# A minibinder on the strands of an aldose 1-epimerase

The target is aldose 1-epimerase from Hyphomicrobiales: MSGQPLPFGIGFHPWFPRNAGTRLQFRATEVWLEDREHLPTGRRKLCEVPDWNFDQGRVLPDQWINNAFGGWAGEAVIMQGEGAVSVRISASDNLAYALIYSPDAKADFFCFEPVSHPVDAHNLVGRPGLKILEDGQELTGSMSLEWEETNGTR

The starting binder has 78 residues: MRLALRRDGTRSTLDIMAKLRRRRAARRTPLVAAIDVSLGADGRVEVDPPPDFPNARETLTVDENGTLRHEIEFDLDD

Predicted starting complex, target first:
């Protein structure tokens, strides 16, 4: 269909250090789960799957995580203890999803991605979080990272 | 790309603003203007441009307040 308008999403892809003491805290209302072949199986309310809840802060899972969390409140804290700076994340209101990626506990990184939409949103009913832009229209988003210097950092 | 960060005492801040304009061609995911940002253990920041946005004009600038601004204008053709 030539000339058909397409929906747009917006977001950011920050990378952070991971070590054994890394903890992540954020509030959300739902998580988008996958099966063992990493195919989408659907959306679950976090109140129904408390093992996926990060409200009180927790260490990152030892196993693969690559999941979108919806209804994100737009703030997160990464607590690093020694060896890395702890970080506060905030984002504009239209970034209502957070994607978390960590391959396993051996990795020295993870991602916490403020985004407007869940994974594969353009193929989902309702195209959640995507916005159709007419000619000349704009979509904006923002993210802020804040951290303090550590005493042992050289 | 290395950034000069805004600092207040021992606190460092990185603010990033993204702006998208117009729609993108159908065969590509209409899309996250996602700059890769790495925050190292020591607080150093590296920014990589997105790998691939055909039919788009991109600018990456730092404004007077130290905010990183990523602006993308999609020039879609069918």

The site is mostly β-strand. Binder strand 2 pairs backbone to backbone with the target's Gln137–Trp147 stretch, and binder strand 3 runs along target His13–Trp15. Target Phe8, Phe12 and Trp147 offer greasy surfaces, while Glu138, Glu146 and Glu148 add negative charge.

All structures and mutation effects here are inferred from modelling, not measured. Each round modifies the template, meaning the best design so far. Mutated positions always belong to the binder.

## The Leu6 corner and the Trp15 edge

Round 1 tries A26V, where the loop alanine only grazes target Leu6. The binder is predicted to bind about as tightly as before. Valine also just grazes Leu6, so its extra bulk seems to find nothing to fill. The template stays.

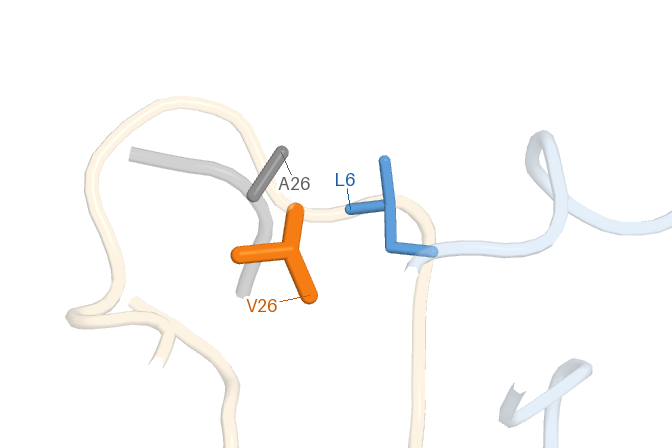
A26V near target Leu6, with the old binder overlaid on the new pose; close-ups show old side chains in gray, new ones in orange and target residues in blue. Only one of the repeated predictions is pictured each time, with dashes for its possible hydrogen bonds; the text goes by what most predictions agree on, which may be fewer bonds.

Round 2 pairs R28G with S38R. Arg28 has no steady target contact, and Ser38 brushes target Trp15. In silico this looks like an upgrade, and it becomes the template. Gly28 remains uninvolved, while Arg38 packs on Trp15. A long side chain lying against an indole is a plausible gain, though neither mutation is tested alone.

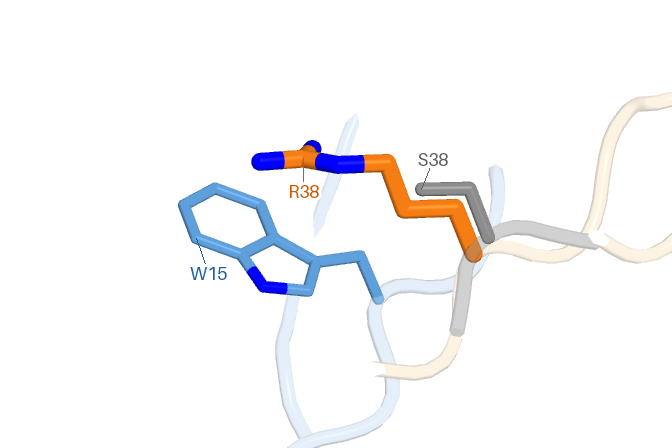
S38R with target Trp15.

## Around Phe12

Round 3 combines L5F, R7K, I16F and A18I. Leu5 and Arg7 rest on target Trp147, Ile16 on Phe12, and Ala18 on Ile10. The set is predicted to loosen binding and is dropped. The larger residues at 16 and 18 reach more of the target, but positions 5 and 7 leave Trp147, and binder Ile35 loses its backbone bond to target Gly11. Crowding may be disturbing the strand pairing.

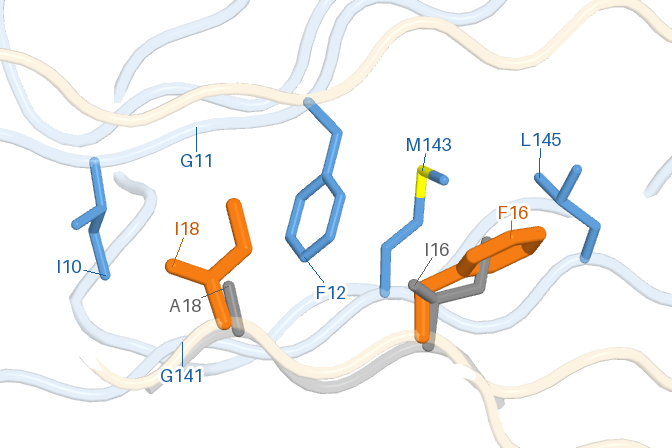
A18I and I16F among target Ile10, Phe12, Met143 and Leu145.

Round 4 brings M17Y, A18V, A34R and T61S. Met17 skims target Gly141 and Ser142, Ala18 sits on Ile10, Ala34 skims Gly11, and Thr61 has no steady partner. The modelled interface binds better, so all four are kept. Tyr17 packs on target Ser142, Val18 on Phe12, and Arg34 on Gly11 while forming a salt bridge with Glu113. Tyrosine and valine both suit β-strands, which may help, but the credit cannot be divided.

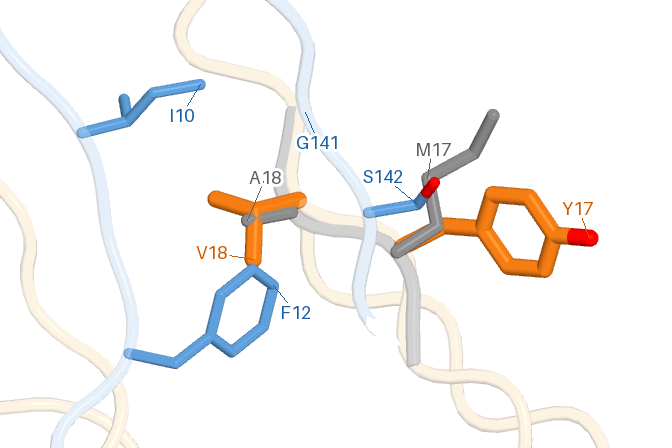
A18V and M17Y beside target Ile10, Phe12, Gly141 and Ser142.

Round 5 tests L5H, S12A, V37L and R38I. Leu5 lightly touches target Trp147, Ser12 pairs with it, Val37 packs on Pro14 and Met143, and Arg38 lies on Trp15. The variant is expected to be less able to bind and is discarded. Ala12 keeps the serine's contacts and Leu37 adds target Phe12, but His5 has no steady contact and Ile38 hardly reaches Trp15. Thinner coverage of the tryptophans may be the cost.

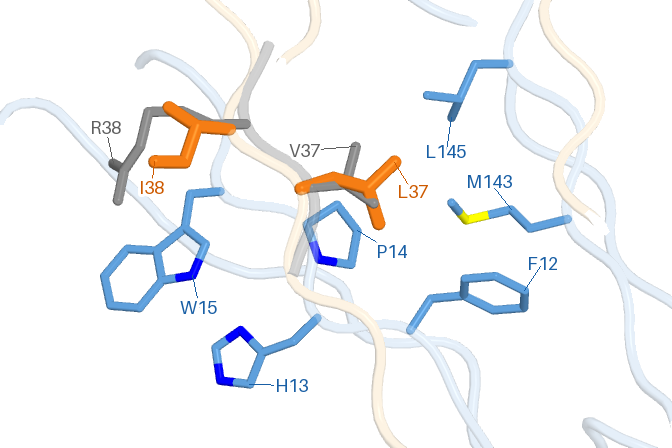
V37L and R38I along target Phe12, Pro14, Trp15 and Met143.

## The long strand pairing and the scaffold behind it

Round 6 is F74L, at a strand 6 position with no steady target contact. The binder is predicted to bind more tightly, and this becomes the template. Leu74 makes no steady contact either, and small gains and losses elsewhere don't explain the result. An effect on the binder's own packing is possible.

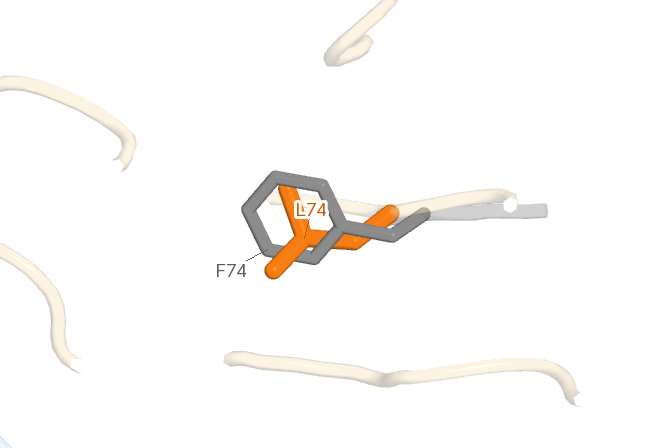
F74L, with no target residue close enough to draw.

Round 7 makes D15E and D36N. Asp15 hydrogen-bonds to target Ser144, and Asp36 grazes His13. Computationally it looks like a wash, so neither is kept. Glu15 loses the hydrogen bond and Asn36 still only grazes His13, suggesting that the bond contributes little.

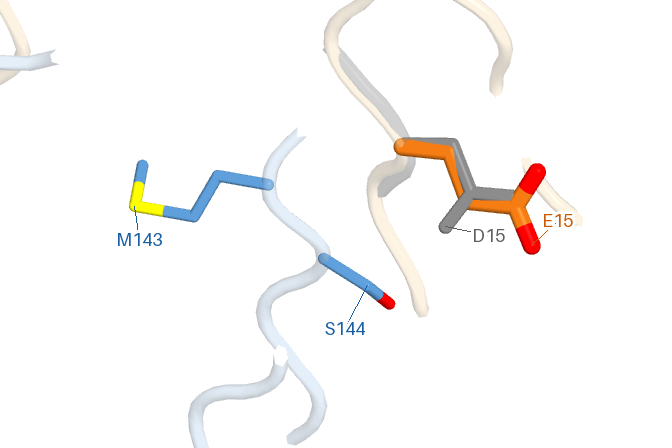
D15E near target Met143 and Ser144.

Round 8 retries D36N, now with K19R, whose lysine lies on target Glu138 and Thr140. The pair is predicted to preserve binding, leaving the template unchanged. Arg19 keeps that packing and adds a salt bridge to Glu138. Surface ion pairs compete with water and often yield little, which may apply here.

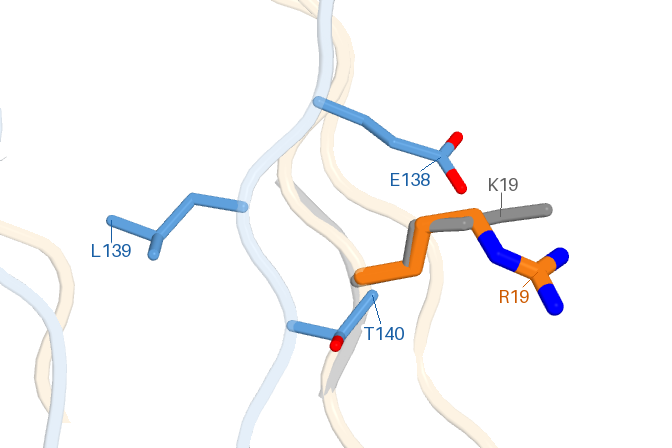
K19R beside target Glu138, Leu139 and Thr140.

Round 9 is E71D, again in strand 6 and without a steady target partner. The computed interface binds worse, so Glu71 stays. Asp71 has no partner either, but binder Val18, Leu20 and Arg34 lose packing on target Gly141, Phe8 and Gly11, respectively, while a few contacts form elsewhere. Aspartate is a poor strand former, so the effect may pass through the fold.

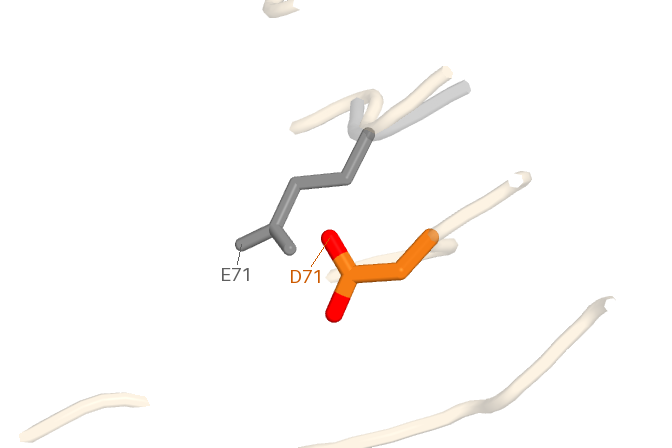
E71D, with no target residue within drawing range.

Round 10 combines T10D, V18P, R38S and L76P. Thr10 makes a backbone bond to target Glu149, Val18 pairs with Gly141 and covers Ile10 and Phe12, Arg38 lies on Trp15, and Leu76 on Phe8. The variant is expected to be far less able to bind and is rejected. No reliable pose emerges, so new contacts cannot be read. Pro18 is a natural suspect, since proline lacks the backbone NH used in strand pairing, but the other mutations may contribute.

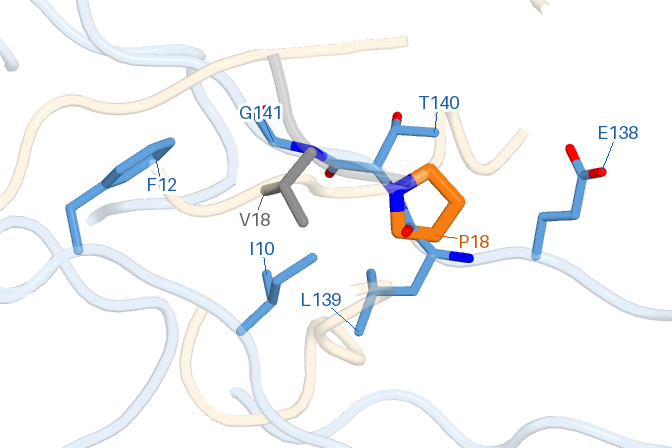
V18P overlaid on the earlier design's pose, near target Ile10, Phe12 and Gly141.

Round 11 tries D48E, in strand 4 with no steady target contact. Predicted binding is about as tight as the template's, which stays. Glu48 keeps the charge and likewise finds no partner.

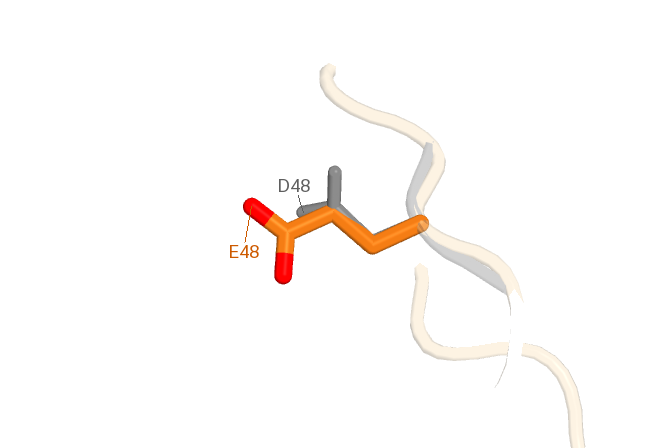
D48E, with no target residue near enough to show.

## The ends of the site

Round 12 introduces R7Y, D15I, R23Y and R38M. Arg7 grazes target Glu149, Asp15 bonds to Ser144, Arg23 skims Asp135 and Gly136, and Arg38 lies on Trp15. In the model this comes out even, and nothing is carried forward. Tyr7 gains packing on target Trp147–Glu149, Ile15 gives up the hydrogen bond, and Tyr23 stays marginal. Met38 still packs on Trp15, hinting that reach matters more there than charge.

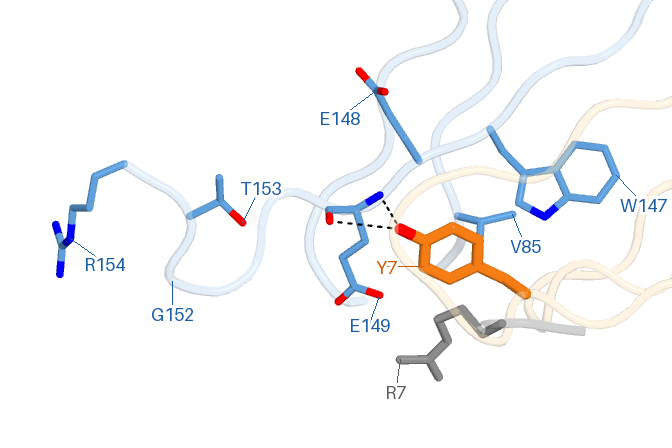
R7Y by target Trp147, Glu148 and Glu149.

Round 13 pairs G9K with L31I. Gly9 brushes target Glu149, and Leu31 packs on Leu6, Phe8 and His122. The mutations are predicted to leave binding about level and are not kept. Lys9 reaches target Glu148, while Ile31 retains Phe8 and adds a backbone bond to Pro7. It leaves Leu6 and His122, but binder Pro30 picks up His122, so the changes may cancel.

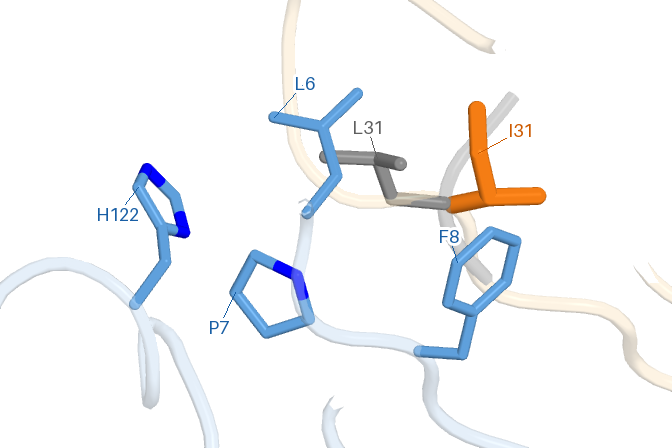
L31I among target Leu6, Pro7, Phe8 and His122.

Round 14 makes R22L, R34A, V37A and R38V. Arg22 hydrogen-bonds to the backbone of target Gln4 and Leu133 and packs on Leu6, Phe8, Leu133 and Glu134. Arg34 bridges to Glu113, Val37 packs on Pro14 and Met143, and Arg38 on Trp15. The modelled interface binds far worse, and the set is dropped. Leu22 cannot make arginine's side-chain hydrogen bonds, Ala34 loses the salt bridge, and Ala37 loses Met143 and its backbone bond to His13. Val38 still meets Trp15. The losses probably add up.

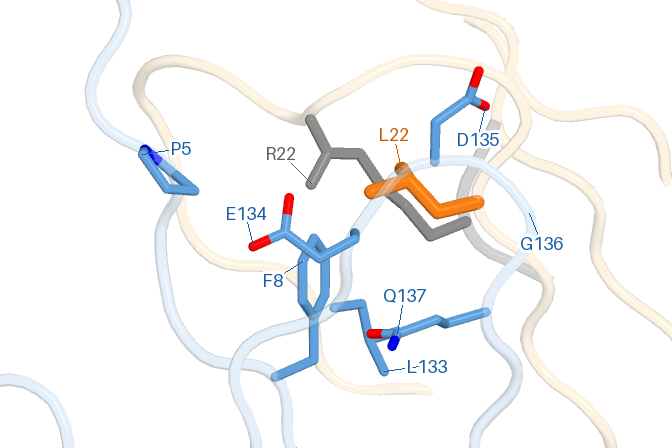
R22L near target Phe8, Leu133, Glu134 and Gln137.

## The Gly11 stretch and its neighbours

Round 15 tests A33V and R34N. Ala33 pairs with target Gly9 and Gly11, while Arg34 packs on Gly11 and His13 and bridges to Glu113. The variant is expected to be just as able to bind, and the template stands. Val33 keeps the pairing, and Asn34 trades the salt bridge for a hydrogen bond to the Gly11 backbone. The bridge therefore seems replaceable.

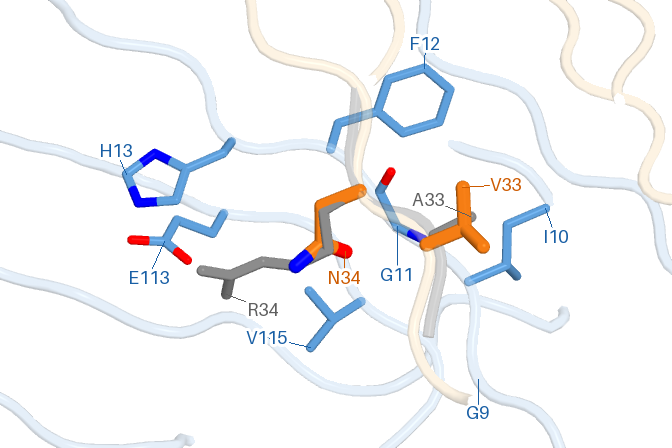
R34N and A33V along target Gly9, Gly11, His13 and Glu113.

Round 16 combines T10H, R11Y, T13E and I35F. Thr10 pairs with target Glu149, Arg11 forms a salt bridge with Glu146, and Thr13 skims Ser144–Glu146. Ile35 pairs with Gly11 and His13 and packs on Phe12. The binder is predicted to bind far less tightly, so these are discarded. The pose changes: Phe35 now pairs with target Met143, Glu13 bonds to His117, His10 grazes Leu6, and Tyr11 has no steady contact. Extra bulk at 35, or a more negative strand beside the target's glutamates, could upset the original arrangement.

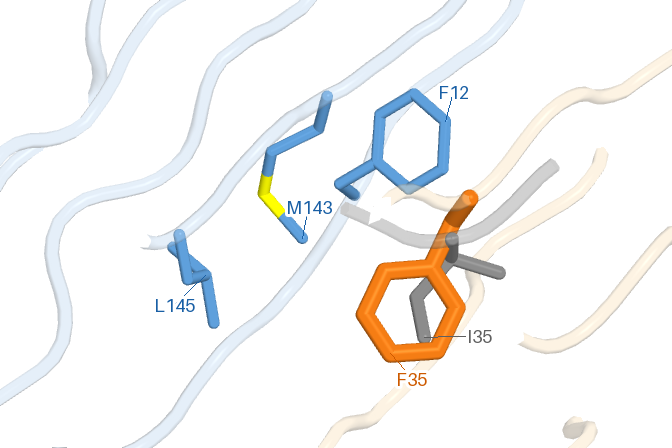
I35F near target Phe12, Met143 and Leu145, with the old binder overlaid on the new pose.

Round 17 tries L5I, I16M, R21S and R22F. Leu5 rests on target Trp147, Ile16 on Phe12 and Arg21 on Glu138, while Arg22 ties into the Gln4 and Leu133 backbones. In silico it looks like a large downgrade and is not adopted. The first three replacements keep their partners. Phe22 still packs on target Phe8 and Leu133 but loses arginine's side-chain hydrogen bonds and the pairing with Gln137. Binder Ile35 also slips off Gly11 and Phe12. As in round 14, losing Arg22 is a likely contributor, though never isolated.

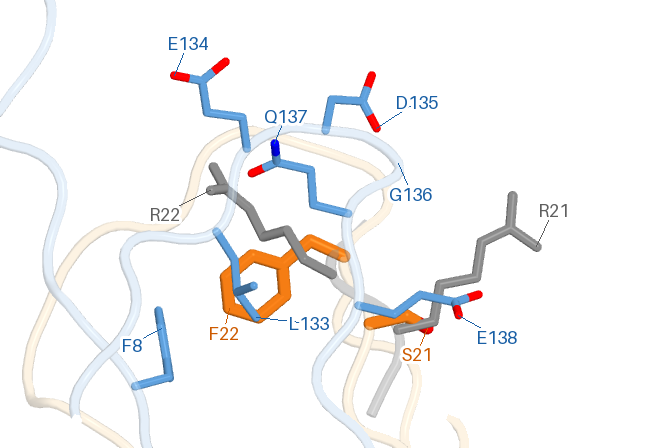
R22F and R21S by target Phe8, Leu133, Gln137 and Glu138.

## What this target wants

The best design overall comes from round 6 and carries M17Y, A18V, R28G, A34R, S38R, T61S and F74L. It is predicted to bind far better than the start, with a confidently modelled interface.

Final sequence: MRLALRRDGTRSTLDIYVKLRRRRAARGTPLVARIDVRLGADGRVEVDPPPDFPNARETLSVDENGTLRHEIELDLDD

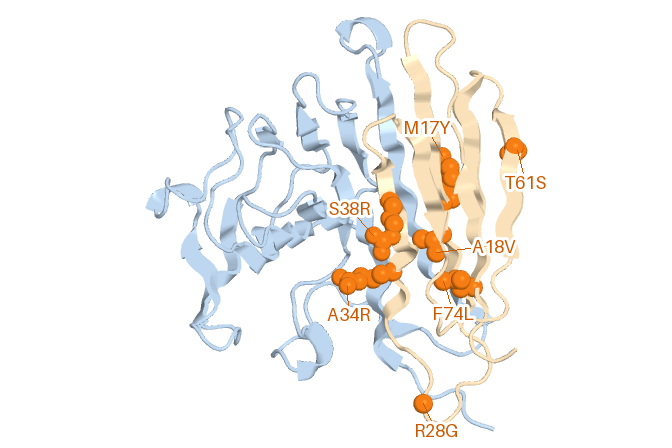
The final complex, with the target in pale blue, the binder in pale orange and side chains that differ from the start as orange spheres.

The predictions favor a binder that pairs one strand with target Gly136–Glu149 and another with Gly9–Trp15. They favor moderate hydrophobic side chains around target Phe12, namely binder Ile16, Val18, Ile35 and Val37. Binder Leu20, Leu31 and Leu76 cover target Phe8, and Leu5 and Leu39 meet Trp147.

At binder position 22 they favor arginine, which both packs and bonds to the target backbone. Position 38 appears to want a long side chain on Trp15, either arginine or methionine. Tyr17 and Arg34 arrive in a set predicted to help, though asparagine can apparently serve at 34. Behind the interface, Leu74 and Glu71 are each preferred in single-mutation comparisons.

The modelling argues against proline in a pairing strand, phenylalanine at 16 or 35, hydrophobic replacements for Arg22, and trimming several contact residues at once. These warnings all come from combined mutations, so blame on any one is tentative. Extra contacts at the rim bring no clear predicted gain.